An alanine, with only a methyl group for a side chain, sits in the middle of a surface patch ringed by leucines and acidic residues. The patch belongs to a phosphoesterase from Actinomycetota, possibly one domain of it, and the binder is an 86-residue miniprotein. Every structure and binding effect here is computed, not measured.

Target: MARVILVADTHIPKVGPALPGRLLEEFAGADLILHAGDLIEMSVMEELSALAPTRAVVGNMDLPEVRSLLPEKVVVEVEGKLIGLIHGWGPPMGIERRVLSRFSGVDVVVFGHTHKALVEERKGTMLVNPGTPNDRRFSDRLSYAVLTIEKGVMTPEIIWLD

Starting binder, the initial lead: QAPSLLVPLESRRARPGEAVRLTLRGGRVVIRRVRVSPRERANNVAQPPGDPAEELGEVDLSPRVRRLLALRYRRWLRRYERRRRQ

Predicted structure:
């Protein structure tokens, strides 16, 4: 069994000086953390990597240093499942189709950008947006997500923080 | 004697082949900067006693990152001990 933390749109330090300690306690010792972009500073990557193996992609609000260090998309394999990770772009309408178009043959696409938590299936591919764990400027509720993978079964869950 | 955990450095200050080694001594998590051999690059793997990483000195990490590493080690240790009982 693998427990994968999905997080996005943390916007540190713009919306606060650091991620809440309780949130980070929930992440500690996960098998993998995937951050779908808009960190905004590499300090977020350093903290998440201290808690578990971490992969991240660049988002549109990330500073130039982050953009020079993080890729636009990645694909990782966990327990025989392929997970695509990308931030997303453009208006909220149609974003699911846009992010899905960037991958071929993946089981899951994880994205952010809209700050809206979502779990949806399209054309046999699971789509997950974990929402934002700390940015109330564009979201009524705060969240992250957990993807549990065991014996070929993928179980996504949105974890509401408020 | 508690096992060691080897964590690769994921910061702009990291150099190739560097990691931190986490151990438990006297109820405290001790953090040392080390150079990692090819055999030791697996994350979350207990480091055997007869195969030490080269120590490189003090760790230049913020107090907050040190606390997060200690938390990771304690969570990893609980899982490690559960697996050994099965």

The binder lays its second helix across that alanine, the target's Ala50, while a loop near its N-terminus runs beside the target's Glu46 and Ser49. All edits are to the binder.

Problem: Would ordering Asn44 to His, Arg64 to Lys and Arg75 to Glu give me a better binder than the current lead?

Solution: No, a worse one is predicted. In a loop, His44 makes fuller contact with target Pro53. On the helix, Lys64 keeps the salt bridge to target Glu47 but loses arginine's hydrogen bond to the Leu19 backbone. Glu75 gives up a hydrogen bond to the backbone of target Glu25 and brings negative charge to an acidic area. Either helix edit could be responsible.

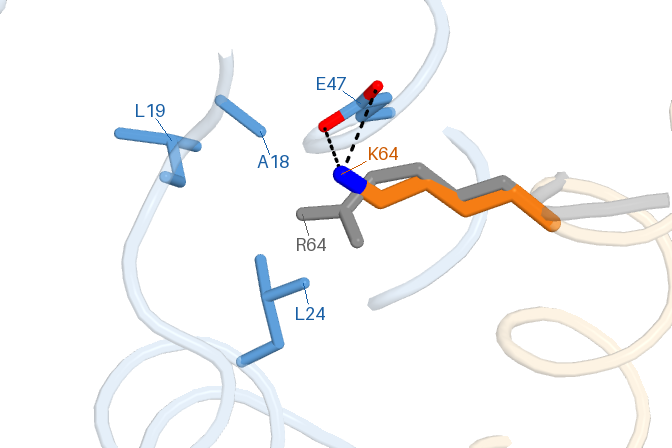
Arg64 to Lys near target Leu19 and Glu47, with the old side chain gray, the new one orange and target residues blue. Throughout, dashed lines are the polar contacts of just the one model drawn; the text counts only contacts that most of the models share.

Problem: What do Glu10 to Asp, Arg12 to Glu and Leu68 to Ser do to binding?

Solution: They sharply weaken predicted binding, leaving no reliable complex. In the lead, Glu10 touches target Ser49, Arg12 pairs with target Glu65, and Leu68 rests against target Leu24, Glu47 and Leu51. Reversing the charge at 12 could turn attraction into repulsion, and serine is polar for a spot beside leucines, but these effects cannot be separated.

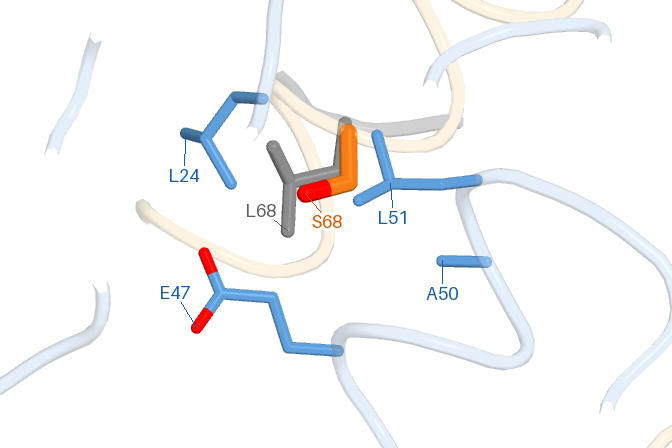
Leu68 to Ser beside target Leu24, Glu47, Ala50 and Leu51.

Problem: For binding to the target, is the Arg72 to Gln mutant an upgrade or a downgrade?

Solution: A predicted upgrade, and it becomes the current lead. Arg72, on the helix, hydrogen-bonds to the backbone of target Ser49 and lies along Ala50, Leu51 and Ala52. The shorter, neutral glutamine bonds to the Ala50 backbone instead and still touches Leu51. Binder Arg75 loses its hydrogen bond to target Glu25, but the loop gains contacts: Leu9 with target Glu46 and Ala50, and Glu10 with target Met45. Glutamine may let the loop settle closer.

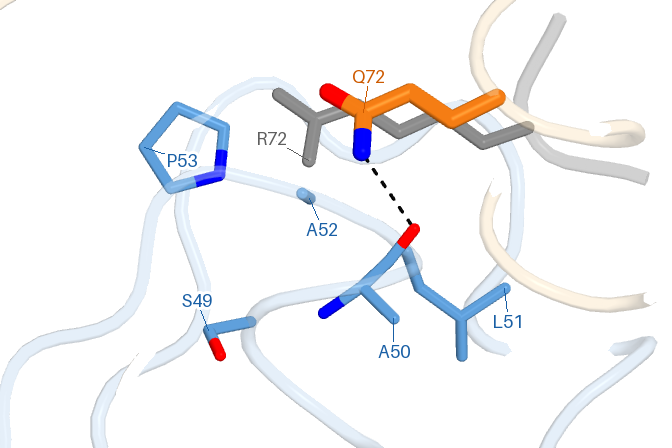
Arg72 to Gln beside target residues Ser49 through Pro53.

Problem: Would Arg64 to Lys, Leu71 to Ala and Arg79 to Gln improve on the current lead?

Solution: No, the mutant is predicted to be far worse and has no dependable placement. Arg64 again surrenders the guanidinium group that reaches both target Leu19 and Glu47. Leu71 loses most of the side chain that meets target Ala28. Arg79 only grazes target Gly29 and Asp31 in this lead, so the other two edits are likelier causes.

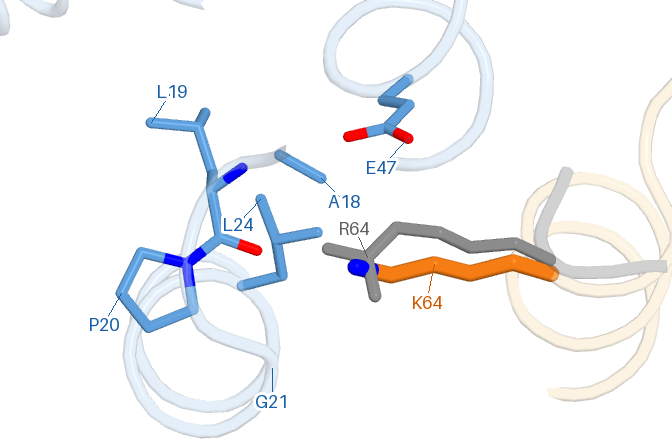
Arg64 to Lys, overlaid on the lead's pose, near target Leu19 and Glu47.

Problem: How do Val65 to Phe and Leu68 to Glu affect binding?

Solution: Predicted binding falls steeply, with no convincing arrangement of the two chains. Val65 sits against target Glu46, where an aromatic ring may not fit. Glu68 would place a carboxylate among target Leu24, Ala50 and Leu51 and next to Glu47, probably burying a charge beside a like one.

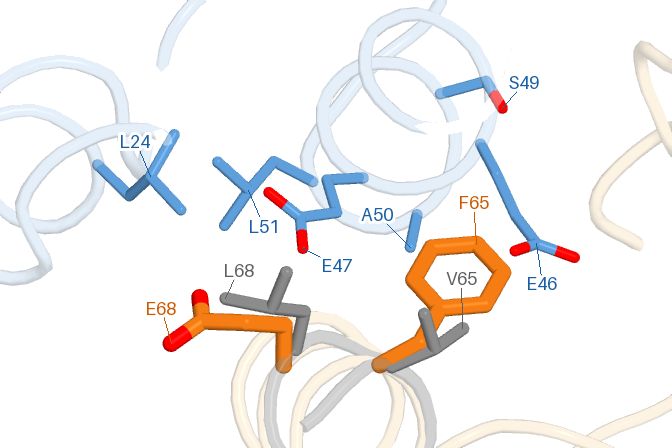
Val65 to Phe and Leu68 to Glu, overlaid on the lead's pose, facing target Leu24, Glu46, Glu47 and Leu51.

Problem: Is the mutant with Glu10 to Phe, Arg13 to Pro and Leu71 to Arg an upgrade or a downgrade?

Solution: A large predicted downgrade, without a trustworthy complex. Glu10 touches target Met45 and Ser49, and its backbone hydrogen-bonds to Glu46 and Ser49. Arg13 has no lasting contact, but proline restricts the backbone and could bend this loop away. Arg71 also brings charge to a nonpolar contact with target Ala28. Any of the three may contribute.

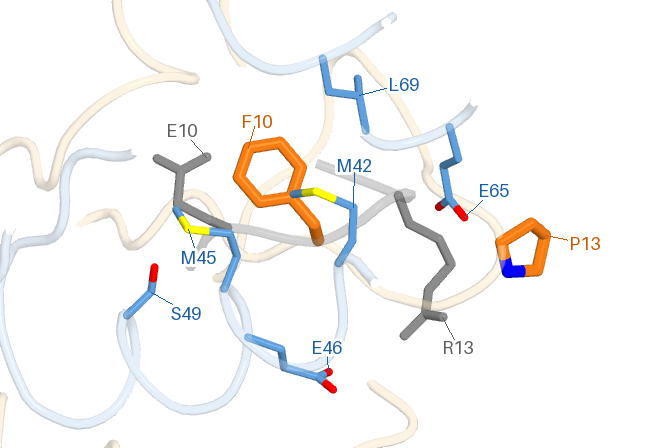
Glu10 to Phe and Arg13 to Pro near target Met45, Glu46, Ser49 and Glu65.

Problem: Would ordering Arg75 to Gln with Arg79 to Ile get me a better binder?

Solution: No, a much worse one is expected, and it fails to dock convincingly. Arg75 lies against target Ala28 and Gly29, while Arg79 merely brushes Gly29 and Asp31. Such light contacts hardly explain the loss. Removing positive charge near target Glu25 and Asp31 may cost longer-range attraction.

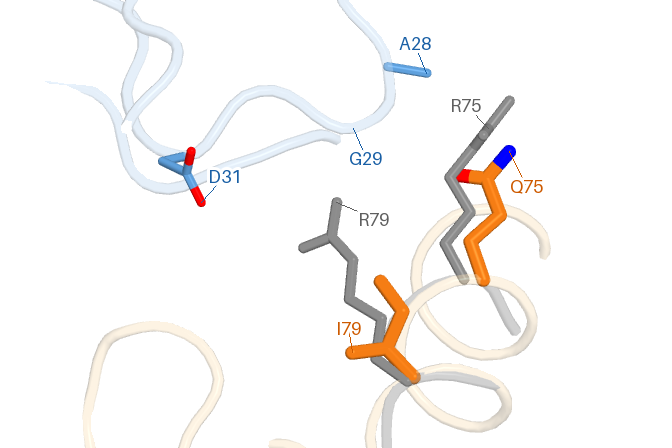
Arg75 to Gln and Arg79 to Ile, overlaid on the lead's pose, near target Ala28, Gly29 and Asp31.

Problem: What do Arg64 to Phe and Leu68 to Val do to binding?

Solution: They greatly weaken it in the prediction, and no clear binding mode remains. Phenylalanine can supply neither the salt bridge to target Glu47 nor the hydrogen bond to Leu19. Valine keeps position 68 nonpolar against target Ala50 and Leu51, but its branching close to the backbone is less comfortable in a helix. The share due to each is unknown.

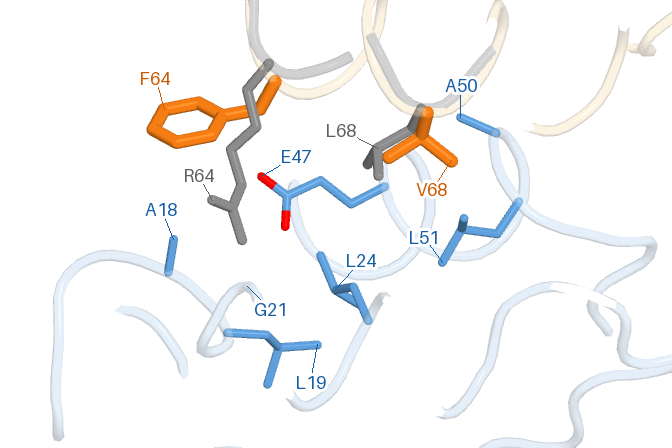
Arg64 to Phe and Leu68 to Val, overlaid on the lead's pose, near target Leu19, Leu24, Glu47 and Leu51.

Problem: Do Glu10 to Arg, Ser11 to Asn and Gln72 to Ile make an upgrade or a downgrade?

Solution: A severe predicted downgrade, with the binder's position left uncertain. Isoleucine cannot make glutamine's hydrogen bond to the backbone of target Ala50. The other edits enlarge the loop where Glu10 meets target Met45 and Ser49 and where Ser11 meets Glu46, so both parts of the interface may suffer.

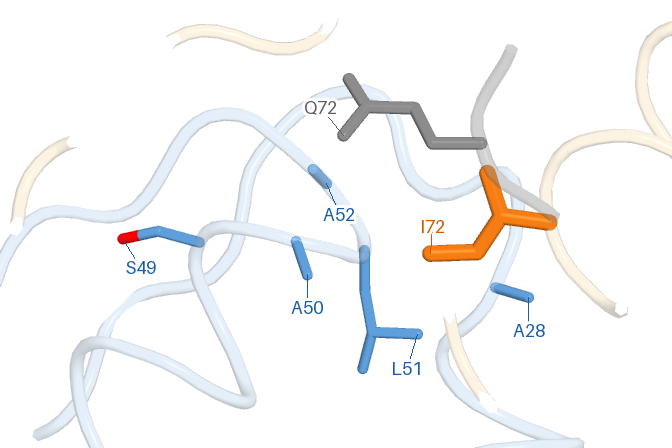
Gln72 to Ile beside target Ser49, Ala50, Leu51 and Ala52.

Problem: Would Ala46 to Ser with Leu68 to Ala give me a better binder than I have now?

Solution: Yes, a better one is predicted, and it takes over as the current lead. Binder position 46, on a strand, has no lasting target contact either way. Ala68 lets go of target Leu24 and Glu47 but keeps Ala50 and Leu51. Binder Leu9 now reaches target Ser49, Ser11 hydrogen-bonds to target Glu46, and Arg64 rests against target Ala18 rather than Glu47. A small, nonpolar, helix-friendly residue may seat the helix better, though neither edit is tested alone.

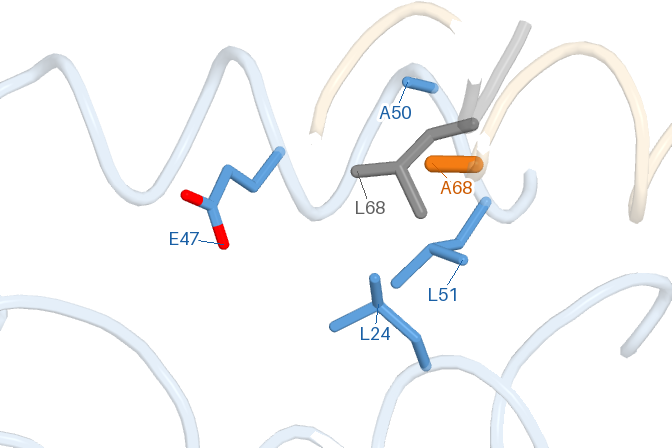
Leu68 to Ala facing target Leu24, Glu47, Ala50 and Leu51.

Problem: What does Glu10 to Val do to binding?

Solution: It markedly weakens predicted binding. Valine still touches target Met45 and Ser49, but the loop's backbone hydrogen bonds to Glu46 and Ser49 disappear. Binder Leu9 also slips off target Ser49, and Ser11 lies less snugly against Glu46. In this setting, the loop appears to loosen.

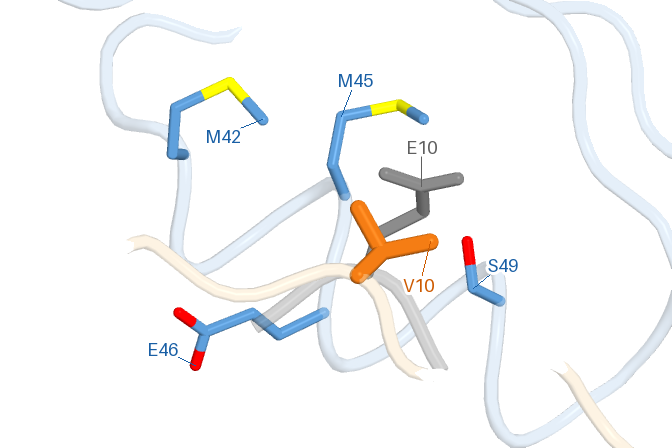
Glu10 to Val beside target Met42, Met45, Glu46 and Ser49.

Problem: Is Glu10 to Val combined with Thr23 to Ser and Asn43 to Gln an upgrade or a downgrade?

Solution: A predicted downgrade, though milder than with valine alone. Val10 preserves all of glutamate's contacts this time, including the backbone hydrogen bonds to target Glu46 and Ser49. Positions 23, on a strand, and 43, in a loop, make no lasting target contact. The contacts do not explain the drop.

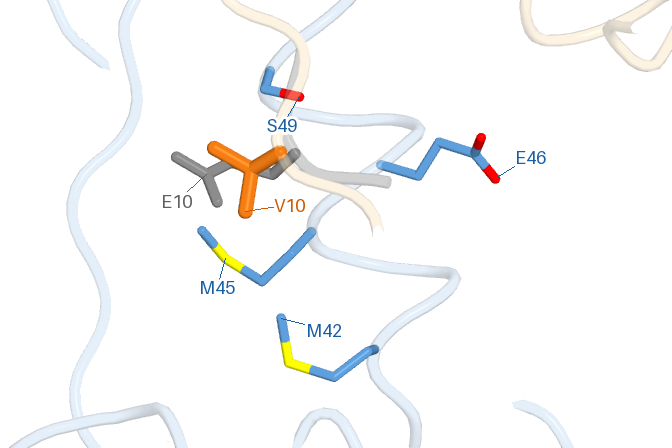
Glu10 to Val near target Met45, Glu46 and Ser49.

Problem: Would ordering Leu71 to Ala give me a better binder?

Solution: No, a far worse one is predicted, with no credible complex. In the current lead, Leu71 spans target Leu24, Glu25 and Ala28. As the only edit, this accounts for the loss: a methyl group is probably too short to cover that surface.

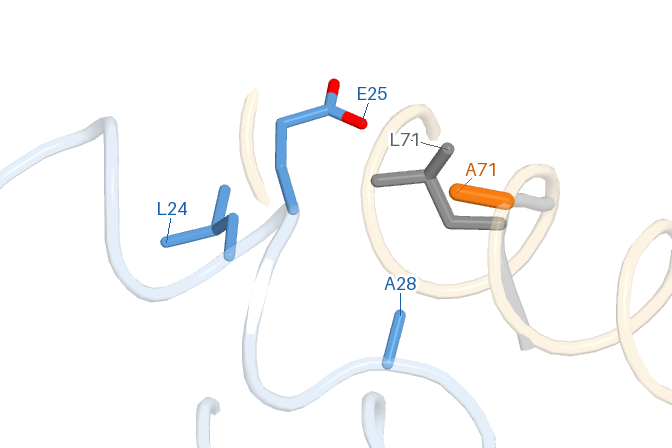
Leu71 to Ala, overlaid on the lead's pose, opposite target Leu24, Glu25 and Ala28.

Problem: What do Glu10 to Val, Ala14 to Leu and Thr23 to Ser do to binding?

Solution: They strengthen predicted binding, and this mutant becomes the current lead. Val10 touches target Met45 and Ser49, keeping its backbone hydrogen bond to Ser49 but not to Glu46. Neither Leu14, in the loop, nor Ser23 steadily touches the target. Since valine fares poorly alone and with Ser23 and Gln43, Leu14 may help indirectly by shaping the loop, but the contacts show no cause.

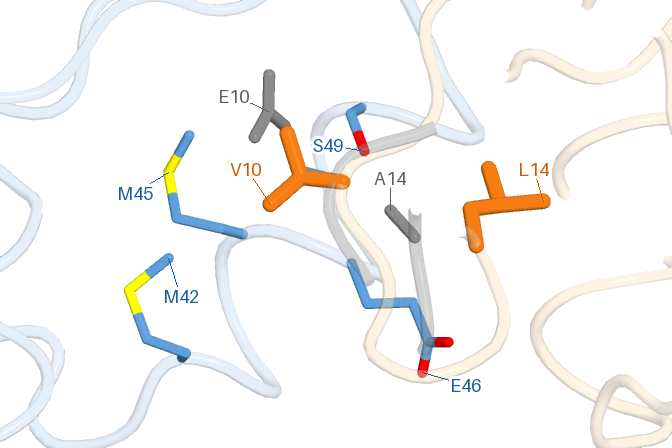
Glu10 to Val and Ala14 to Leu near target Met45, Glu46 and Ser49.

Problem: Is the mutant with Arg64 to Ser and Leu71 to Phe an upgrade or a downgrade?

Solution: A large predicted downgrade. Ser64 falls short of the target, giving up Ala18, the Leu19 hydrogen bond and the Glu47 salt bridge. Phe71 keeps target Leu24 and Glu25 but misses Ala28, and binder Arg75 loses a salt bridge to Glu25. The lost arginine and the wider ring may both matter.

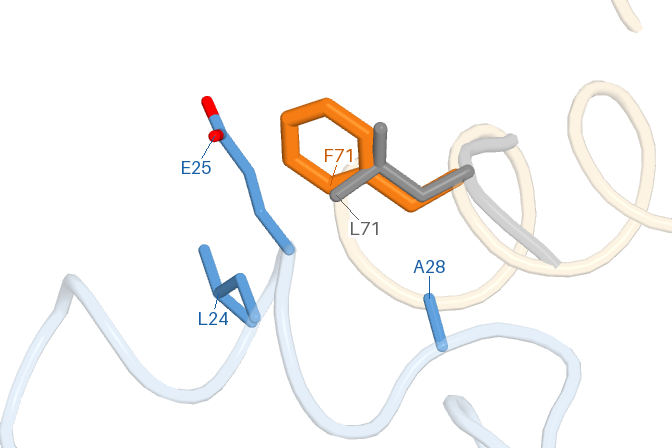
Leu71 to Phe against target Leu24, Glu25 and Ala28.

The best design carries Glu10 to Val, Ala14 to Leu, Thr23 to Ser, Ala46 to Ser, Leu68 to Ala and Arg72 to Gln. Its interface is confidently modelled, and it is predicted to bind far better than the starting binder.

Final binder: QAPSLLVPLVSRRLRPGEAVRLSLRGGRVVIRRVRVSPRERANNVSQPPGDPAEELGEVDLSPRVRRALALQYRRWLRRYERRRRQ

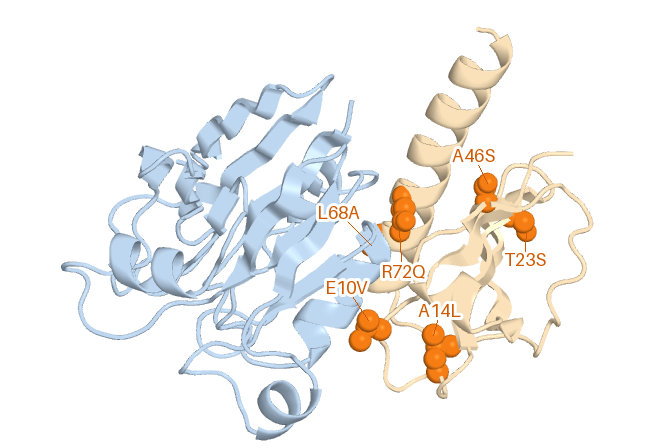
The final complex, with the target pale blue, the binder pale orange and side chains that differ from the start as orange spheres.

The predictions favor a helix with a nonpolar center and arginines at its edges. Binder Leu71 covers target Leu24, Glu25 and Ala28, a small Ala68 faces target Ala50 and Leu51, and Gln72 hydrogen-bonds to the Ala50 backbone. The evidence is firmest for positions 71 and 72, each edited alone. Binder Arg64, Arg75 and Arg79 pair with target Glu47, Glu25 and Asp31, respectively, and also bond to the target's backbone. In the loop, binder Ser11 hydrogen-bonds to target Glu46 and Arg12 pairs with Glu65, while valine at 10 is favored only alongside Leu14 and Ser23.

The predictions argue against shrinking Leu71 and, from combined edits only, against replacing those arginines, putting bulk at 65 or proline at 13, and placing a polar or charged side chain at 68.